# Designing a minibinder for nucleoid-associated protein FJZ97_02350

The binder covers a patch of nucleoid-associated protein FJZ97_02350, from a Chloroflexota bacterium, where a glycine-rich loop lies beside helices bearing leucines, methionine and aspartate. All structures and outcomes here come from computation, not experiment.

The target, possibly one domain of the protein: MLSQVQRMQAELAQAQADLADQTIEASAGGGAVKVVMTGTQECRSITIDPGLLQSGDTGMVQDLVLLAVNQAIRDSQLLAARRLGPLTGGLAP

The 89-residue starting binder: SSAREEAEEVIEIIEKMENPELKKEKKEAVRLLKLLLKYGGDPKVAAFFAGALDASIYENDEEAVRVLIRRLKKAVKEAEEELKKKENQ

The two are predicted to dock like this:
């Protein structure tokens, strides 16, 4: 009984450690901005299409980056939920 | 120009696209893209907006479409103002 609880706790700890190394990619503006983020919401990279920069509109760049980052956060949360859901019995947070 | 022709081809693709969820946004995007070209806006900028709007509308990415339309409106207004300055010397 106690050994199964300890195994579950170890599995949860491993899943969270794994999430730190798993990534998702989100984009905005038809791929004009791409963001890579870990399952623990660490932003690893941002890629901006040179065509977007050619517009000369810094506000547009900012708005699309915000959209891509916020989508990456949502996708990262989904990744974490899928990885941790089986270990927590599938219950919503 | 090559960029202008690219923009015009993509505008036609957007105009023919069936999208009931973003029907109003599609019509507004087409209208604004045509105005940008009419007012002598940079054809490379027009091609960028057209491509980004085509992809965003196809994906039903409403937030991106709203951002792109808002910024396209500014670009159209600036192109219109520049055209008026050249006509008024």
């Amino acid at each position: 009984m106690l050994s199964q609880v300890q195994r579950m706790q170890a599995e949860l700890a491993q899943a969270q450690a794994d999430l730190a190394d798993q990534t998702i990619e989100a984009s905005a503006g038809g791929g004009a901005v791409k963001v890579v983020m870990t399952g623990t919401q660490e932003c690893r990279s941002i890629t901006i299409d040179p065509g977007l920069l050619q517009s000369g509109d810094t506000g547009m760049v900012q708005d699309l980056v915000l959209l891509a980052v916020n989508q990456a956060i949502r996708d990262s949360q989904l990744l974490a939920a899928r990885r941790l859901g089986p270990l927590t019995g599938g219950l919503a947070p | 120009s090559s960029a202008r022709e690219e923009a015009e081809e993509v505008i036609e693709i957007i105009e023919k696209m069936e999208n009931p969820e973003l029907k109003k946004e599609k019509k507004e995007a087409v209208r604004l893209l045509k105005l940008l070209l009419k007012y002598g806006g940079d054809p490379k900028v027009a091609a960028f907006f057209a491509g980004a709007l085509d992809a965003s509308i196809y994906e039903n990415d409403e937030e991106a479409v709203r951002v792109l339309i808002r910024r396209l409106k500014k670009a159209v207004k600036e192109a219109e103002e520049e055209l008026k300055k050249k006509e008024n010397q």

Mutations are always in the binder. Each mutant is compared with the parent sequence, the best design so far, and is dropped unless predicted to improve on it.

1. Is predicted binding preserved, improved or reduced following V45K and D61N? Greatly reduced. In the parent, V45 in helix 3 grazes target Q54 and S55, and the loop residue D61 grazes target A28. The mutant cannot be placed reliably on the target, a loss these faint contacts do not explain.

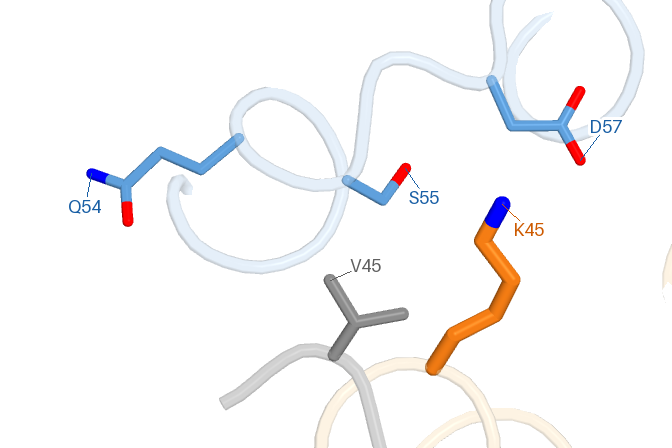
V45K near target Q54, S55 and D57, with the old side chain gray, the new one orange and target residues blue. The close-ups each come from a single predicted structure, whose polar contacts are dashed; some don't hold up in repeat predictions, and the text doesn't count them.

2. Is predicted binding enhanced in the F49Y, R71Q mutant? No, sharply diminished. F49 in helix 3 rests against target M60, while R71 in helix 4 forms salt bridges with target D57 and D63 and lies along G59 and M60. Glutamine lacks the charge and tyrosine adds a hydroxyl at a nonpolar contact; either could be responsible.

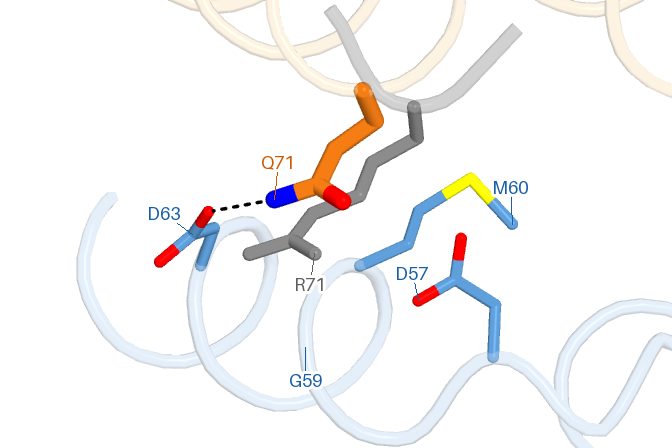
R71Q with target D57, G59, M60 and D63.

3. Which word fits the predicted binding of E81K, stronger or weaker? Neither; it is about equal. This helix 4 position makes no lasting target contact with either side chain, which probably explains why reversing its charge matters so little.

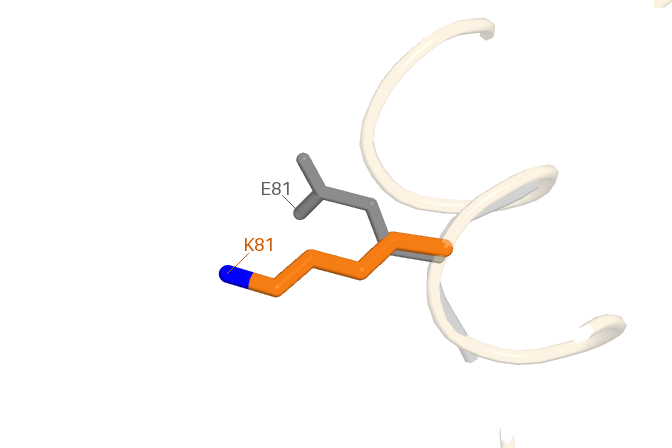
E81K, with no target residue close enough to show.

4. Which way does predicted affinity move with A55V and E63V? Steeply downward. A55 in helix 3 sits against target G30, and E63 in helix 4 touches target L67 and pairs with target R74. Valine may crowd the glycine loop at 55 and cannot form the salt bridge at 63, but the two effects are not separated.

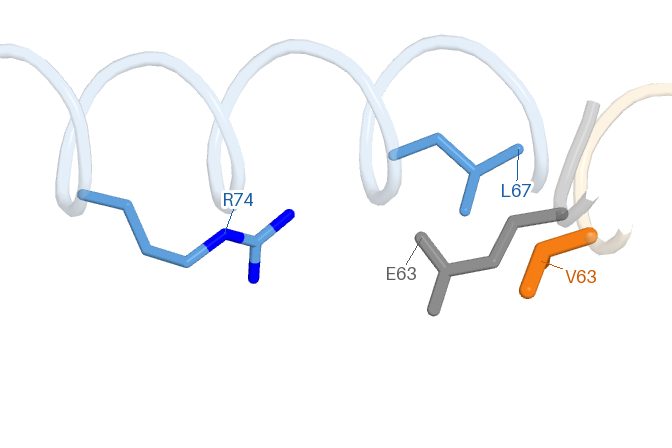
E63V with target L67 and R74.

5. Would you say R71K pushes predicted affinity up or down? Far down. Lysine keeps the positive charge, yet no credible complex emerges. Arginine's broad, flat end can engage target D57 and D63 together, so shape and hydrogen bonding seem to count for more than charge alone.

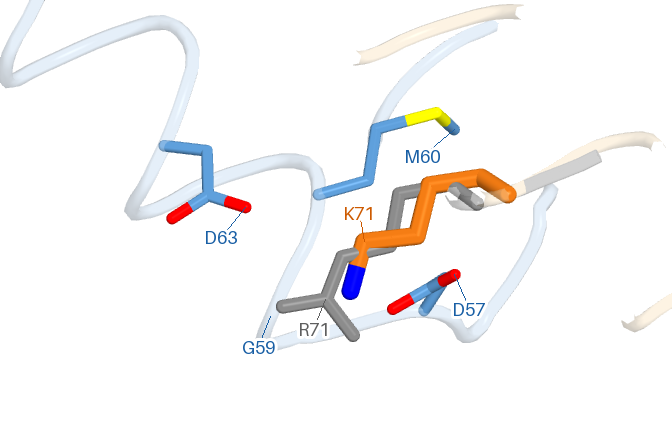
R71K with target D57, G59, M60 and D63.

6. Following K44R and A55L, how does the binder compare with the parent sequence? It is predicted to bind worse, and its placement becomes uncertain. K44 in helix 3 only brushes target Q54, whereas A55 meets target G30 directly. Leucine's bulk against that loop is a plausible cause, though K44R may contribute.

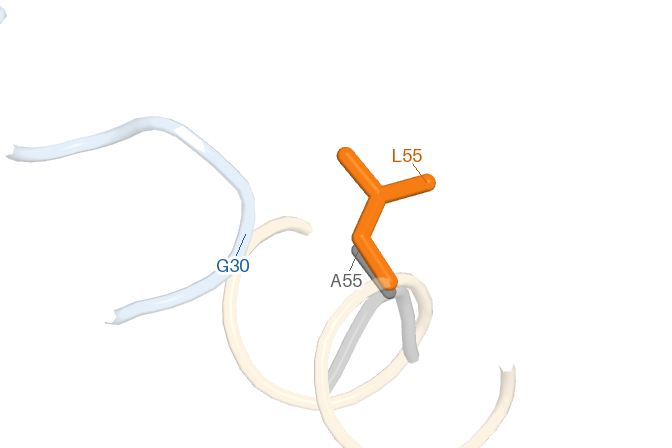
A55L beside target G30.

7. Does L68N preserve, improve or reduce predicted binding? It reduces it severely. L68 in helix 4 makes only light contact with target G29, M60 and L64, too little to account for the result. Polar asparagine may disturb a nonpolar environment or the binder's own helix packing.

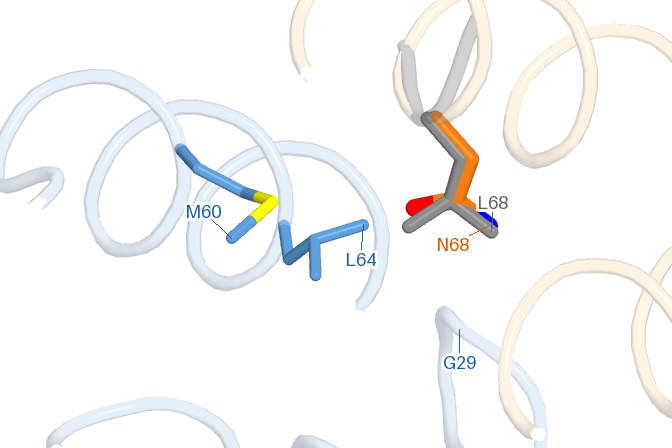
L68N laid onto the parent's pose, with target G29, M60 and L64.

8. Do S56G and E63Q enhance predicted binding? No, it is much diminished. S56 in helix 3 hydrogen-bonds to the backbone of target G30; glycine has no hydroxyl to offer and tends to loosen helices. Glutamine at 63 also gives up the charge that pairs with target R74, so the blame cannot be assigned.

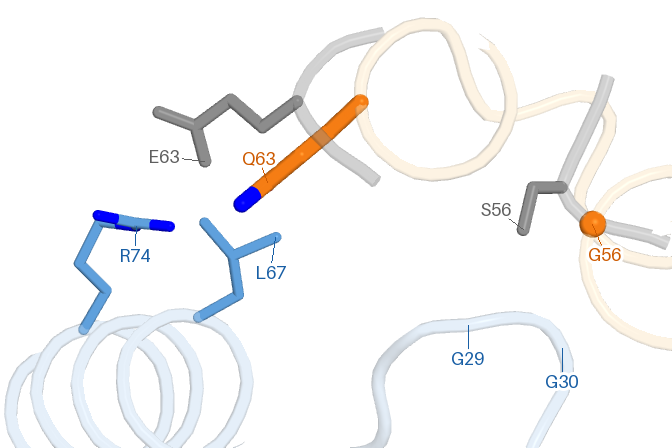
S56G and E63Q laid onto the parent's pose, with target G29, G30, L67 and R74.

9. Is the M17I, L36F mutant predicted to bind more strongly or more weakly? More strongly. Neither position 17, in a loop, nor position 36, in helix 2, touches the target consistently before or after. Contacts therefore give no explanation, although altered packing within the binder might. Both mutations enter the parent sequence.

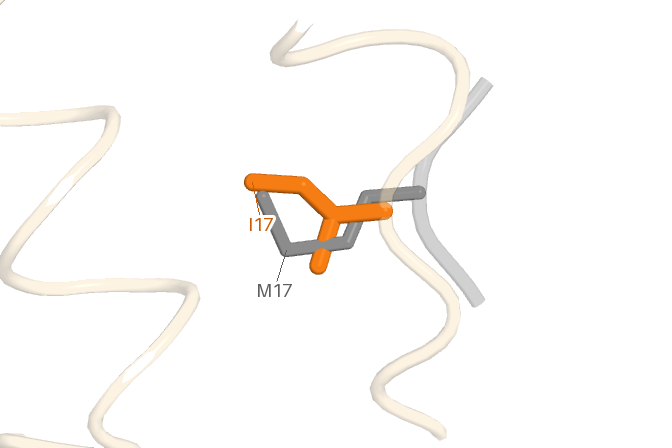
M17I, with no target residue within the view.

10. In which direction does F48T move predicted affinity? Sharply downward. F48 in helix 3 nestles among target A32, G51, L52 and M60. Threonine is small and partly polar, so it probably leaves this hydrophobic patch uncovered.

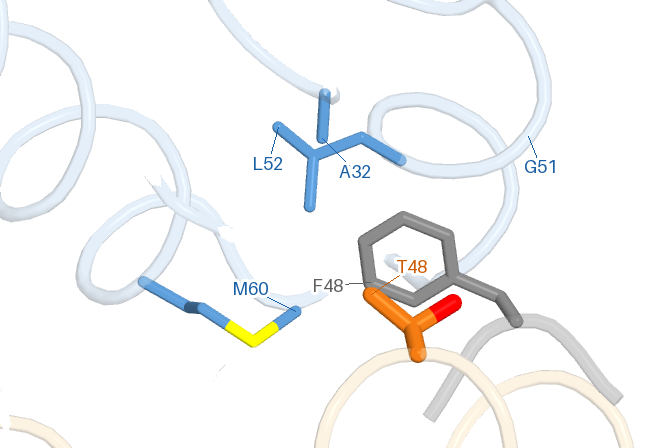
F48T with target A32, G51, L52 and M60.

11. In your view, do F48Q and F49R push predicted affinity up or down? Down, by a lot. The two phenylalanines cover nonpolar target surface that includes L52 and M60. Polar and charged replacements seem poorly suited to it, and no dependable binding arrangement is found. The separate cost of F49R is unknown.

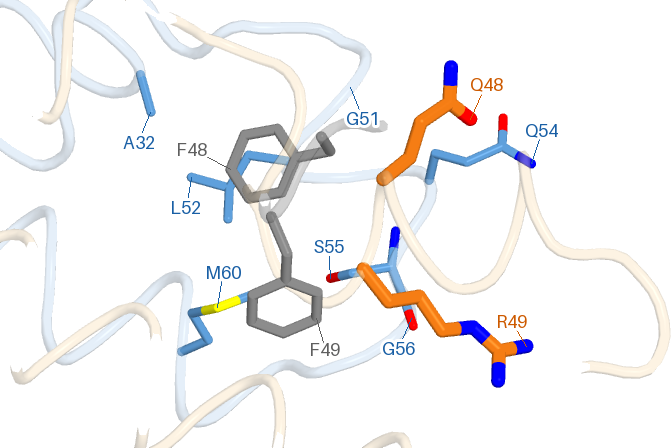
F48Q and F49R laid onto the parent's pose, with target residues including A32, G51, L52 and M60.

12. How does the E63A, R71Y mutant compare with the parent sequence? It is predicted to bind far better. Y71 gives up arginine's salt bridges but lies across target D57, G59, M60 and D63, hydrogen-bonding to D63 and the G59 backbone. Binder K74 now pairs with target D57, while F48 loses touch with target M60. A63 keeps the contact with target L67, the only steady one E63 makes in this parent. A flat ring with a polar tip plausibly suits this mixed surface, but the credit belongs to the pair, and both mutations are kept.

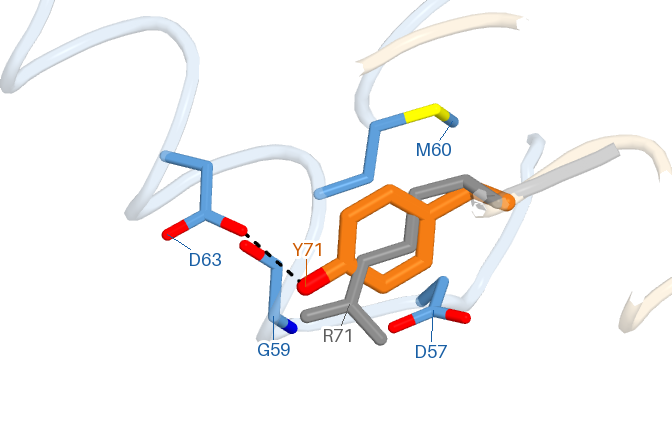
R71Y with target D57, G59, M60 and D63.

13. Is predicted binding preserved, improved or reduced by E81K in this parent? Preserved. As before, neither glutamate nor lysine holds a contact with the target, and E81 stays.

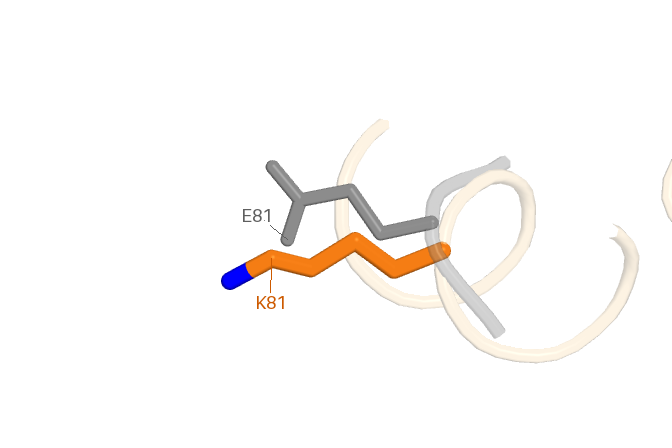
E81K, with no target residue near enough to draw.

14. Is predicted binding enhanced by R70K with Y71M? No, heavily diminished. R70 in helix 4 forms a salt bridge with target D63, which also takes a hydrogen bond from Y71. Lysine may shift the first interaction and methionine cannot reproduce the second, so the hold on this aspartate could suffer twice.

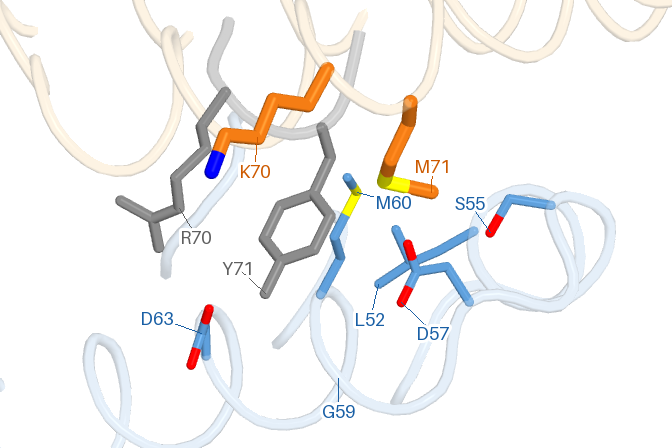
R70K and Y71M with target residues including D57, G59, M60 and D63.

15. Stronger or weaker: which describes predicted binding with A55I and Y71E? Much weaker. Isoleucine brings bulk to the close contact with target G30, and glutamate replaces the ring with a negative charge near target D57 and D63. Crowding, repulsion or both may be at work.

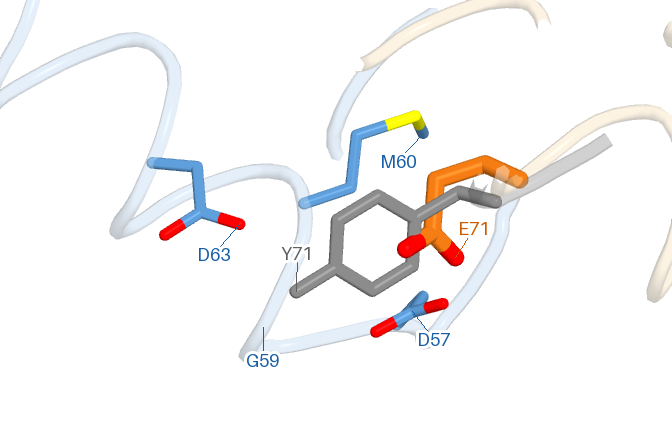
Y71E with target D57, G59, M60 and D63.

16. Where does predicted affinity go with A52L and Y71A? Far downward. A52 in helix 3 skims target G29 and G30, where leucine may not fit. Alanine at 71 removes both the ring and its hydrogen-bonding hydroxyl. The share of each mutation is unresolved.

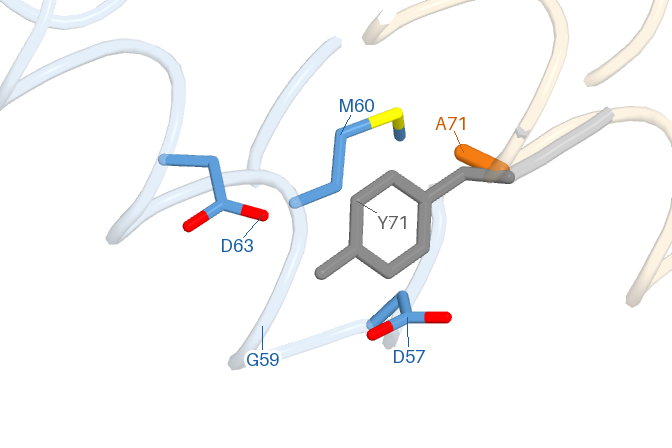
Y71A laid onto the parent's pose, with target D57, G59, M60 and D63.

17. What is your opinion of Y71M alone: does predicted affinity go up or down? Steeply down, even with R70 intact. Methionine is hydrophobic but lacks tyrosine's flat face and cannot replace its hydrogen bonds to target G59 and D63. Nonpolar bulk alone appears insufficient here.

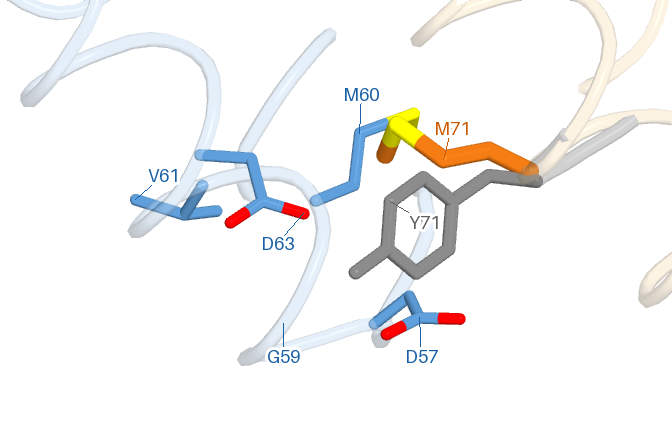
Y71M laid onto the parent's pose, with target D57, G59, M60, V61 and D63.

18. Following A64S, how does the binder compare with the parent sequence? It is predicted to bind better. A64 in helix 4 makes only glancing contact with target G29 and L67, whereas S64 hydrogen-bonds to the G29 backbone. Serine probably helps by offering the exposed loop a polar partner with little added bulk. The mutation is kept.

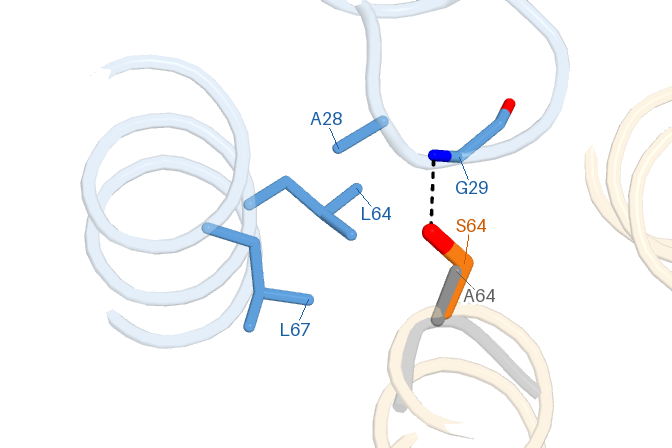
A64S with target A28, G29, L64 and L67.

The best design carries M17I, L36F, E63A, A64S and R71Y. It is predicted to bind far better than the starting binder, with a confidently modelled interface.

Its sequence: SSAREEAEEVIEIIEKIENPELKKEKKEAVRLLKLFLKYGGDPKVAAFFAGALDASIYENDEASVRVLIRYLKKAVKEAEEELKKKENQ

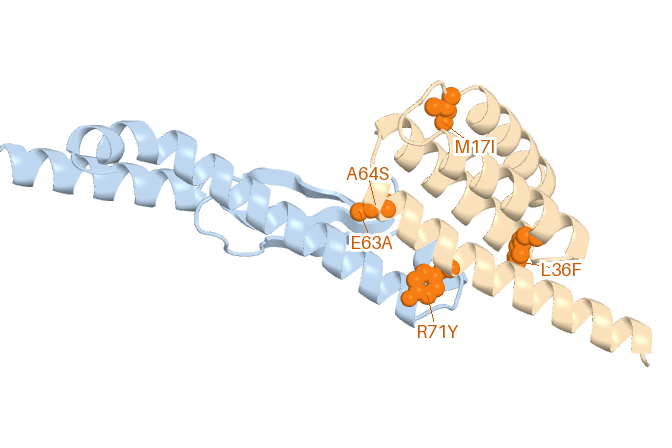
The final complex, with the target pale blue, the binder pale orange and side chains that differ from the start as orange spheres.

For this target, the predictions favor an interface carried by binder helices 3 and 4. Large nonpolar side chains suit the hydrophobic surface: F48 on target A32, G51 and L52, and F49 on target M60. Binder V67 and A63 cover target L67, and L68 is worth retaining. The glycine loop appears to want small neighbours, with A55 against target G30, and S56 and S64 bonding to the backbone of target G30 and G29.

At binder position 71, the predictions favor a flat side chain that donates hydrogen bonds, with tyrosine, introduced alongside A63, faring best. Binder R70 and K74 flank it and supply positive charge to target D63 and D57. The predictions argue against lysine or methionine at 71, threonine at 48 and asparagine at 68. Glutamine, glutamate or alanine at 71 and larger residues at 52 or 55 also look unfavorable, though these appear only in double mutants.